# Minibinder mutations against a DUF1573 domain-containing protein

The target is a DUF1573 domain-containing protein from Bacteroidota.

Target sequence: MKNLIFSLLFLLTTPLFAQEAANQATPQNGPEISFTETTHDYGTMQLNADGAFEFEFKNTGNEPLILTQPRSSCGCTVPAWPRQPILPGETEKIKVTYNTGIKGRFQKTVTIASNALVNKNVVLTIKGEVVVPPTEAMPEKPTGVGTSPTSK

Starting binder sequence: PHYSKKQLIRILRAQERFNFRLIYLLYTAPDSEETKEMLRRVEPVMPKKVRRAIRRVINGDDGVEEDVEMIIDAMYERQYLNEMLLELLQ

Modelled complex:
Amino acid sequence: MKNLIFSLLFLLTTPLFAQEAANQATPQNGPEISFTETTHDYGTMQLNADGAFEFEFKNTGNEPLILTQPRSSCGCTVPAWPRQPILPGETEKIKVTYNTGIKGRFQKTVTIASNALVNKNVVLTIKGEVVVPPTEAMPEKPTGVGTSPTSK
Amino acid sequence: PHYSKKQLIRILRAQERFNFRLIYLLYTAPDSEETKEMLRRVEPVMPKKVRRAIRRVINGDDGVEEDVEMIIDAMYERQYLNEMLLELLQ
Repeated sequence: MKNLIFSLLFLLTTPLFAQEAANQATPQNGPEISFTETTHDYGTMQLNADGAFEFEFKNTGNEPLILTQPRSSCGCTVPAWPRQPILPGETEKIKVTYNTGIKGRFQKTVTIASNALVNKNVVLTIKGEVVVPPTEAMPEKPTGVGTSPTSK
Repeated sequence: PHYSKKQLIRILRAQERFNFRLIYLLYTAPDSEETKEMLRRVEPVMPKKVRRAIRRVINGDDGVEEDVEMIIDAMYERQYLNEMLLELLQ
């Protein structure tokens, strides 16, 4: 594993990119990403309920914002993210979806990476609890057939 | 060649700036001379299918919309790897 990572770094570090690293000035202005919220609590959900939620964000910088592929923990997905550049002042959404076929409490993360100057990596969190549908109790109904032990 | 951890991070940051600039230009000005110059710089490190798409765009071929999208996809994949390497080093 370490040898593979080292080989990939060597391949990525061609003489042209190494020269550019030496000559590149630090950017003074740039894109910036701001989310209205970074944690969403679904609360209690029924099994197989709709697990989708959209996190809203804005480019609060002065240059185009570009997201890269989000990274998510097991059990949630990001079916789509805005791939086109997001202009200064524009608002966009990232849809995340939790697999509510899995019963129980959950807390999962999605990392949003971008060319933002400061918040290059933003961790979004979703949490909640998936429960089964309520069980219907038959013995309470007074019927001549349905009452098993000794009532009438 | 041996690069220090600090040198590798600087190289990866330079690649990051290059990758995002090229993605932006591919969306906004795929036929511009700046776009073509940047495509020439990255072509040698791309897979064969992507290299062919790059040449069609540089040559000004007709009907290159799918080629541009293929190149954009490849640049996103390269930037994703670049981000993973940066996280490993930091």

Every structure and effect reported here is computed rather than measured.

## 1. F20H

With F20H in place, predicted binding is far weaker than for the starting design. Phe20, on the binder's first helix, packs against target Ile66, Thr68, Ser114 and Asn115, whereas the mutant has no reliably modelled binding mode. Histidine is smaller and more polar, and probably fills this site poorly.

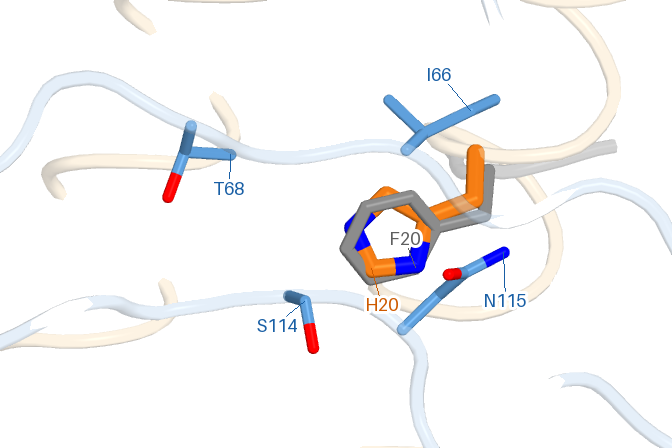
F20H beside target Ile66, Thr68, Ser114 and Asn115, with the old side chain gray, the new one orange and target residues blue. In every panel, a dashed line is a polar contact in that particular model; the text follows the consensus of the predictions, so the two can differ.

## 2. A14K

A14K is predicted to leave the binder about as potent as the current lead, still the starting design. Ala14, in helix 1, rests on target Glu20 and Ala21. The much longer lysine only grazes target Phe17, forming no salt bridge with Glu20, and the binder shifts position.

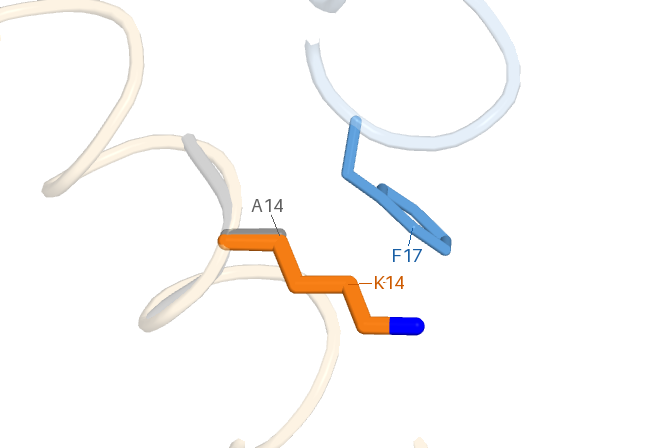
A14K near target Phe17, with the old binder laid onto the new pose.

## 3. Y24V

Y24V carries a predicted loss of affinity. Tyr24, in helix 1, packs against target Pro64 and Pro85; valine keeps Pro64 but trades Pro85 for Ile66. Binder Tyr27 and Gln79 also stop packing on target Arg83 and Thr68, respectively. Valine may be too short to span the prolines, and its β-branching suits helices poorly.

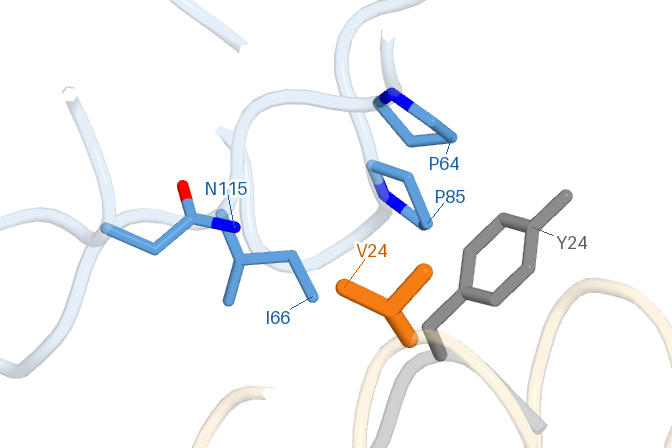
Y24V with target Pro64, Ile66, Pro85 and Asn115.

## 4. Y24L

With Y24L, modelled binding is stronger than for the current lead, and the mutation is carried forward. Leucine reaches both target Pro64 and Pro85, suggesting that a nonpolar side chain of sufficient length serves here without a ring. Binder Arg13 also moves away from the like-charged target Lys120, but it does so with Y24V too, so that alone cannot explain the gain.

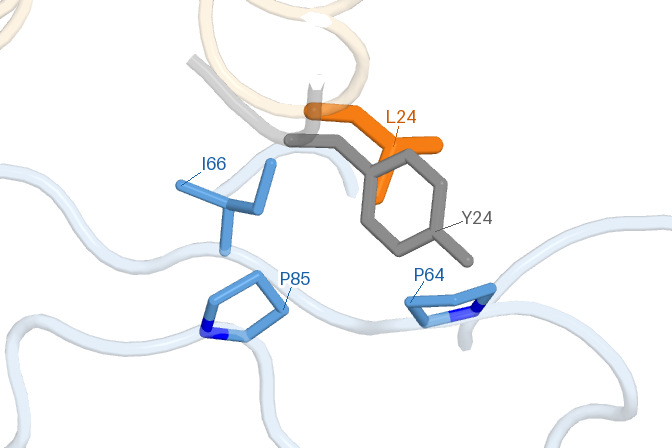
Y24L with target Pro64, Ile66 and Pro85.

## 5. Y76E

Y76E is expected to make the binder more potent than the current lead, and is retained. Tyr76, in helix 4, packs on target Ile66, Thr68 and Arg83 and hydrogen-bonds to the Arg83 backbone. Glutamate exchanges all this for a salt bridge with Arg83, a charge pairing that apparently outweighs the lost contacts.

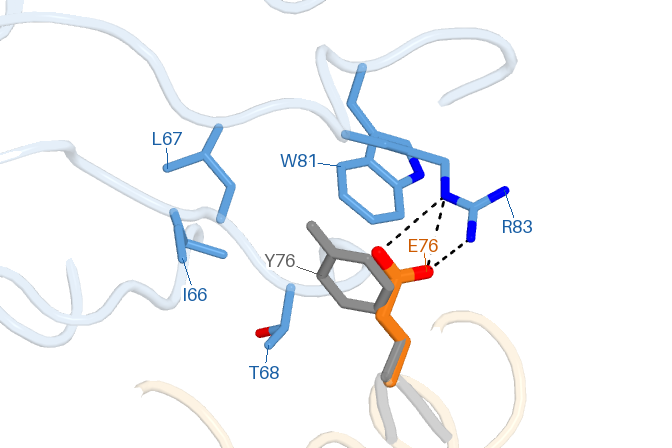
Y76E with target Ile66, Leu67, Thr68, Trp81 and Arg83.

## 6. F20Y + E76F + R78Q

F20Y + E76F + R78Q brings a predicted affinity gain, and this mutant becomes the current lead. Binder Tyr20 keeps the packing partners of Phe20. Phe76 gives up the salt bridge and restores packing on target Ile66, Thr68 and Arg83. Position 78, in helix 4, has no lasting target contact before or after. Binder Arg17 gains a hydrogen bond to target Gln24. Aromatic rings meeting around Ile66 and Thr68 may help, but the gain cannot be assigned to any one mutation.

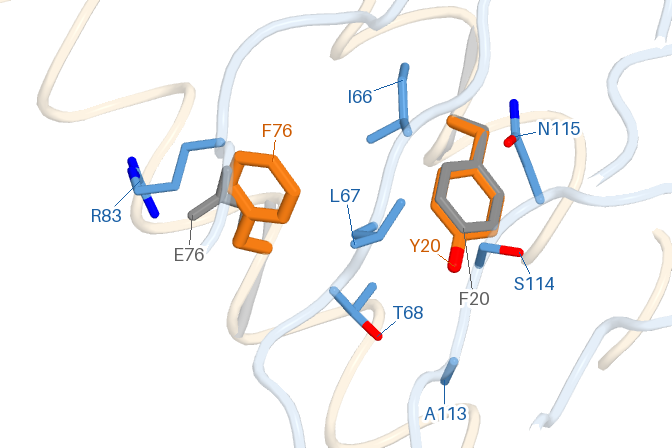
F20Y + E76F with target Ile66, Thr68, Arg83, Ser114 and Asn115, the old binder laid onto the new pose.

## 7. R17K + Y20L + M84L

With R17K + Y20L + M84L, computed binding is weaker than for the current lead. In helix 1, Lys17 loses the arginine's hydrogen bond to target Gln24 and its packing on Pro27, while Leu20 retains only target Asn115. Leu84, in helix 4, brushes target Arg71, where methionine had no steady contact. Binder Tyr3 and Ile11 also leave target Ala18. Reduced packing at positions 17 and 20 is a plausible cause, though neither mutation is isolated.

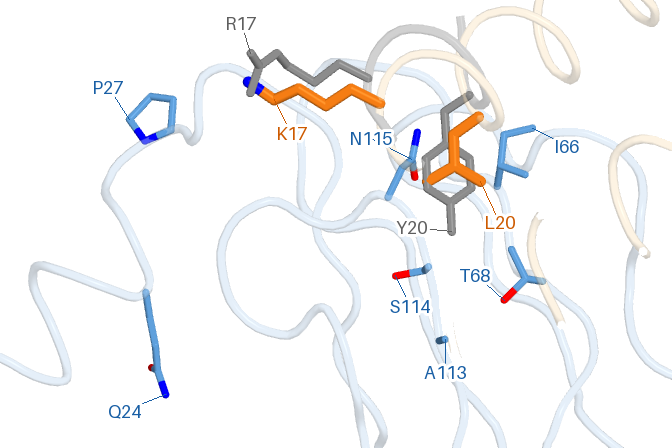
Y20L + R17K with target Gln24, Pro27, Ile66, Thr68, Ser114 and Asn115.

## 8. E83L

E83L is expected to leave potency close to that of the current lead and is not kept. Binder Glu83, in helix 4, hydrogen-bonds to target Thr68, packs on Thr68 and Ala113, and forms a salt bridge with Arg71. Leucine keeps only the Thr68 packing, while binder Tyr20 gains a hydrogen bond to the backbone of target Ser114. The glutamate's polar contacts therefore seem replaceable.

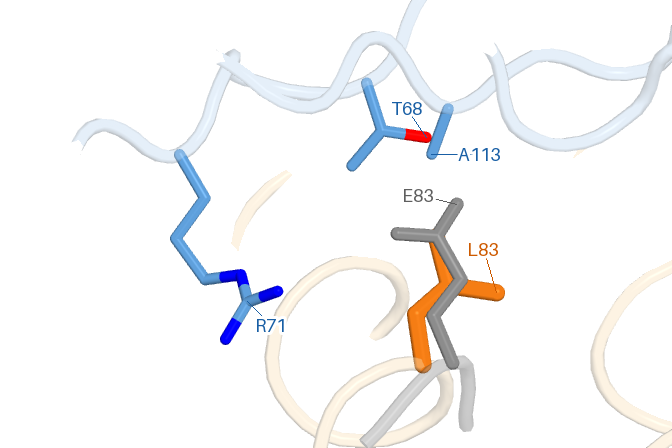
E83L with target Thr68, Arg71 and Ala113.

## 9. R10Y

For R10Y, the prediction is lower affinity than the current lead. Binder Arg10, in helix 1, only skims target Ala21, and tyrosine makes similarly faint contact with Ala21 and Gln24. The binder shifts, and its Tyr3 and Ile11 lose target Ala18. The bulky ring may disturb the fit, though the local contacts explain little.

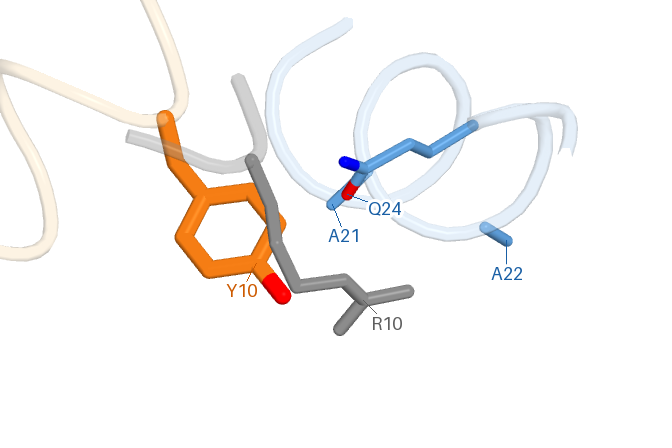
R10Y with target Ala21, Ala22 and Gln24.

## 10. R17V + F18M + F76R

With R17V + F18M + F76R, predicted binding is far weaker than for the current lead. The binder shifts, and its Val17 meets target Ala21 instead of Gln24 and Pro27. Met18, in helix 1, keeps the contact with target Phe17 and adds Ala21. Arg76 hydrogen-bonds to the backbone of target Leu67 and Arg83 and packs on Trp81 and Arg83, but leaves Ile66 and Thr68. Its positive charge beside Arg83 may be costly, consistent with the gain from glutamate, although the other mutations could contribute.

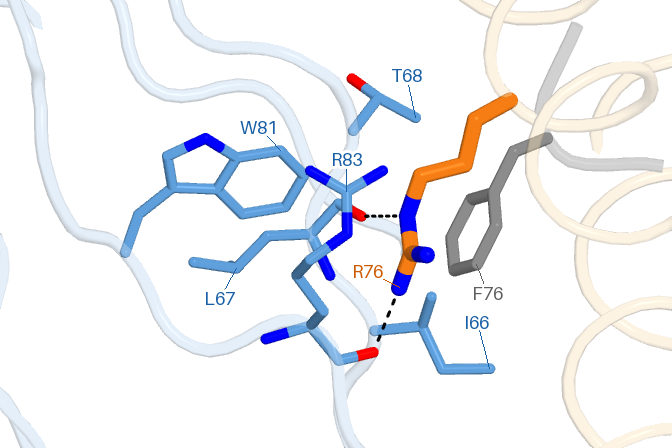
F76R with target Ile66, Leu67, Thr68, Trp81 and Arg83.

## 11. A14V

A14V yields a binder modelled to be about as potent as the current lead. Binder Ala14 packs on target Ala21, and valine extends this to Glu20. Together with A14K, the result suggests that the position accepts larger side chains without benefiting from them.

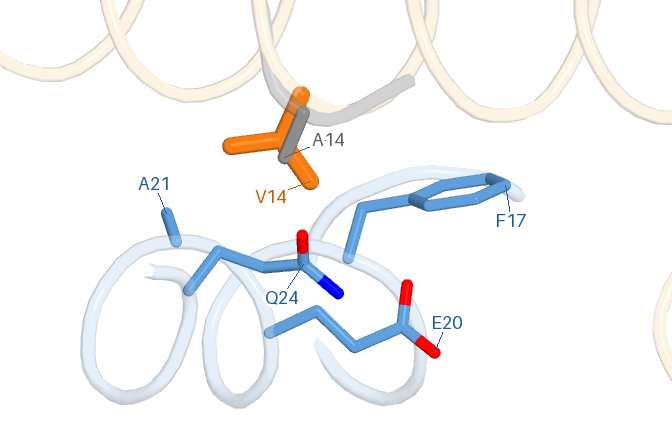
A14V with target Phe17, Glu20, Ala21 and Gln24.

## 12. Y20I + V64D + E83I

Y20I + V64D + E83I carries a large predicted affinity loss. Binder Ile20 holds target Ile66 and Asn115 but loses Thr68 and Ser114. Ile83 packs on target Ala113 and Ser114, giving up Thr68 and Arg71, and binder Phe76 also leaves Thr68. Binder position 64, in a loop, makes no steady target contact as either residue. Since E83L is tolerated, losing the ring at position 20 is a reasonable suspect, but Ile83 or an effect of Asp64 on the fold could also matter.

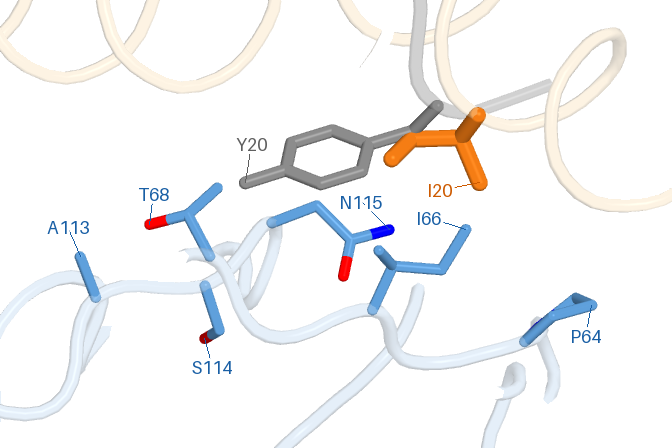
Y20I with target Pro64, Ile66, Thr68, Ala113, Ser114 and Asn115.

## 13. Y80F

With Y80F, computed binding roughly matches the current lead. Both rings, on binder helix 4, pack against target Gln69 and Arg71, so the hydroxyl appears unnecessary. Binder Met84 gains contact with Arg71, while the salt bridge from binder Arg41 to target Glu20 and the hydrogen bond from binder Arg17 to target Gln24 lapse.

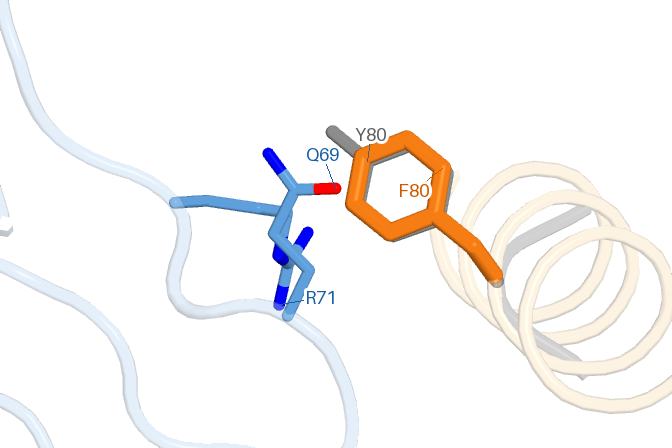
Y80F with target Gln69 and Arg71.

## 14. I72K

I72K is predicted to leave the binder about as potent as the current lead. At this helix 4 position, both isoleucine and lysine make only glancing contact with target Arg83. The added positive charge is probably too peripheral to matter.

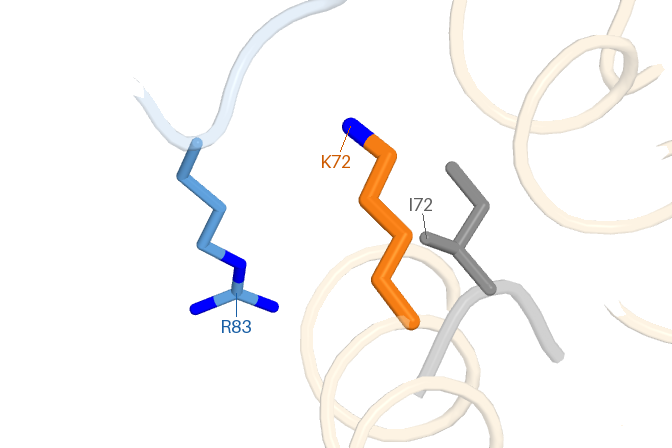
I72K beside target Arg83.

## 15. R10Q

R10Q has little expected effect on affinity. Glutamine, like arginine, just brushes target Ala21, and no other contacts change. Binder position 10 thus seems not to need a charge, and may accommodate a flexible polar side chain more easily than tyrosine.

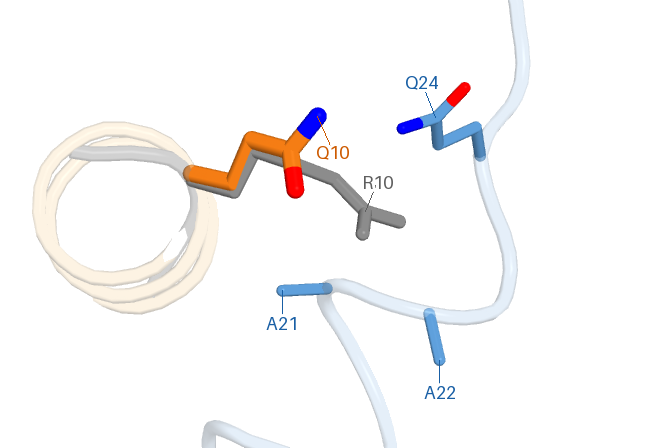
R10Q with target Ala21, Ala22 and Gln24.

## 16. I11A

With I11A, modelled binding is about the same as for the current lead. Binder Ile11, in helix 1, packs on target Ala18, whereas alanine lies lightly against target Leu11 in a shifted arrangement. Binder Ala14 and Gln15 lose target Ala21 and Phe17, respectively. Binder Leu12 gains target Leu11, and binder Phe18 and Val42 gain target Phe10. This new nonpolar packing may offset the losses.

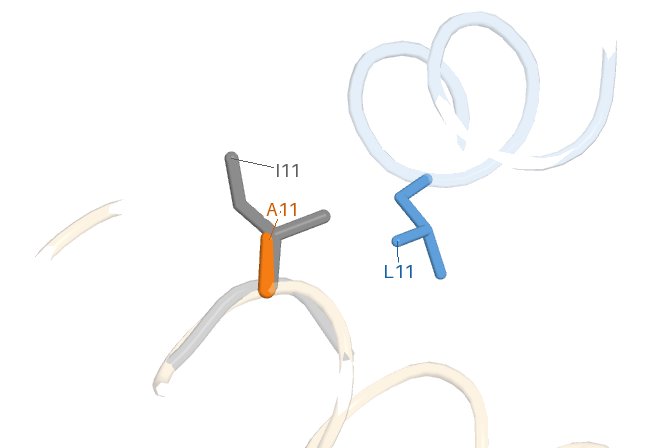
I11A near target Leu11, with the old binder laid onto the new pose.

## 17. F18I + Y20E + Y27R

F18I + Y20E + Y27R is predicted to make the binder far less potent than the current lead. In the lead, binder Phe18 packs on target Phe17, and Tyr20 covers the patch around target Ile66. Binder Tyr27 packs on target Gln84 and Pro85 and hydrogen-bonds to the Arg83 backbone. The mutant has no dependable modelled placement, so its contacts cannot be read. Replacing these helix 1 rings, partly with charges, probably removes essential packing, but the individual effects are unresolved.

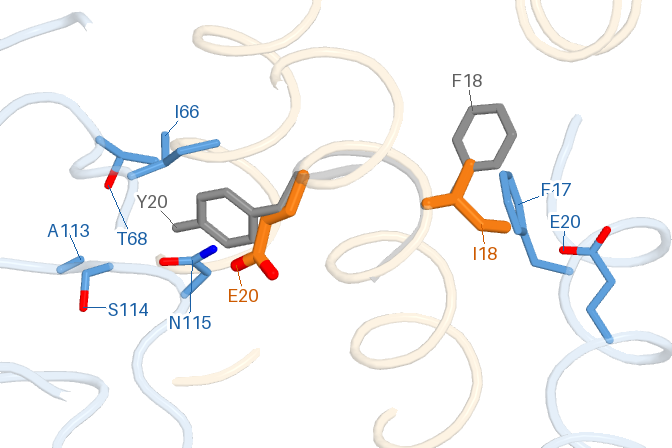
Y20E + F18I with target Phe17, Glu20, Ile66, Thr68, Ser114 and Asn115, the mutant laid onto the earlier design's pose.

## Best design and target preferences

The best design is mutant 6, which differs from the start by F20Y + Y24L + Y76F + R78Q. Its interface is modelled with confidence, and its predicted binding is far stronger than that of the starting design.

Final binder sequence: PHYSKKQLIRILRAQERFNYRLILLLYTAPDSEETKEMLRRVEPVMPKKVRRAIRRVINGDDGVEEDVEMIIDAMFEQQYLNEMLLELLQ

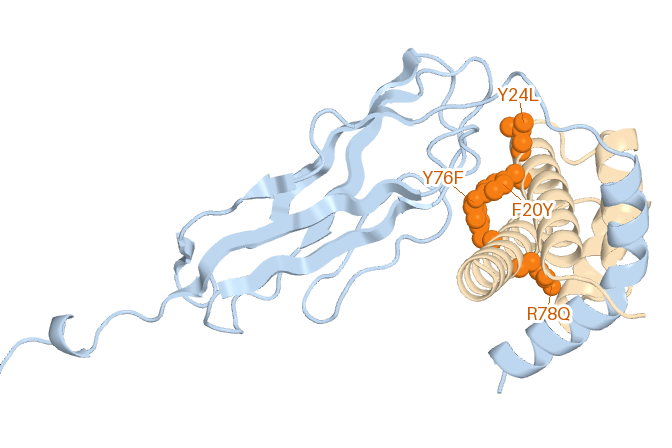
The final complex, with the target pale blue, the binder pale orange and side chains that differ from the start shown as orange spheres.

The predictions favor a binder whose helices 1 and 4 meet around target Ile66, Thr68 and Arg83. Binder position 20 does best with tyrosine or phenylalanine. Position 24 prefers leucine, spanning target Pro64 and Pro85, over tyrosine or valine. Position 76 can address target Arg83 through a glutamate salt bridge or, as in the best design, through phenylalanine packing.

Binder Arg17, Phe18 and Tyr27 are worth keeping, although they are only replaced alongside other mutations. Binder Glu16, Asp73 and Glu87 complement target Lys120, Arg83 and Arg71, respectively, but are untested. Binder positions 11, 14, 72, 80 and 83 tolerate the single mutations tried, without predicted gain.

The predictions argue against histidine at binder position 20, valine at 24 and tyrosine at 10. Less directly, from combined mutants, they also disfavor aliphatic or acidic side chains at position 20 and a positive charge at 76.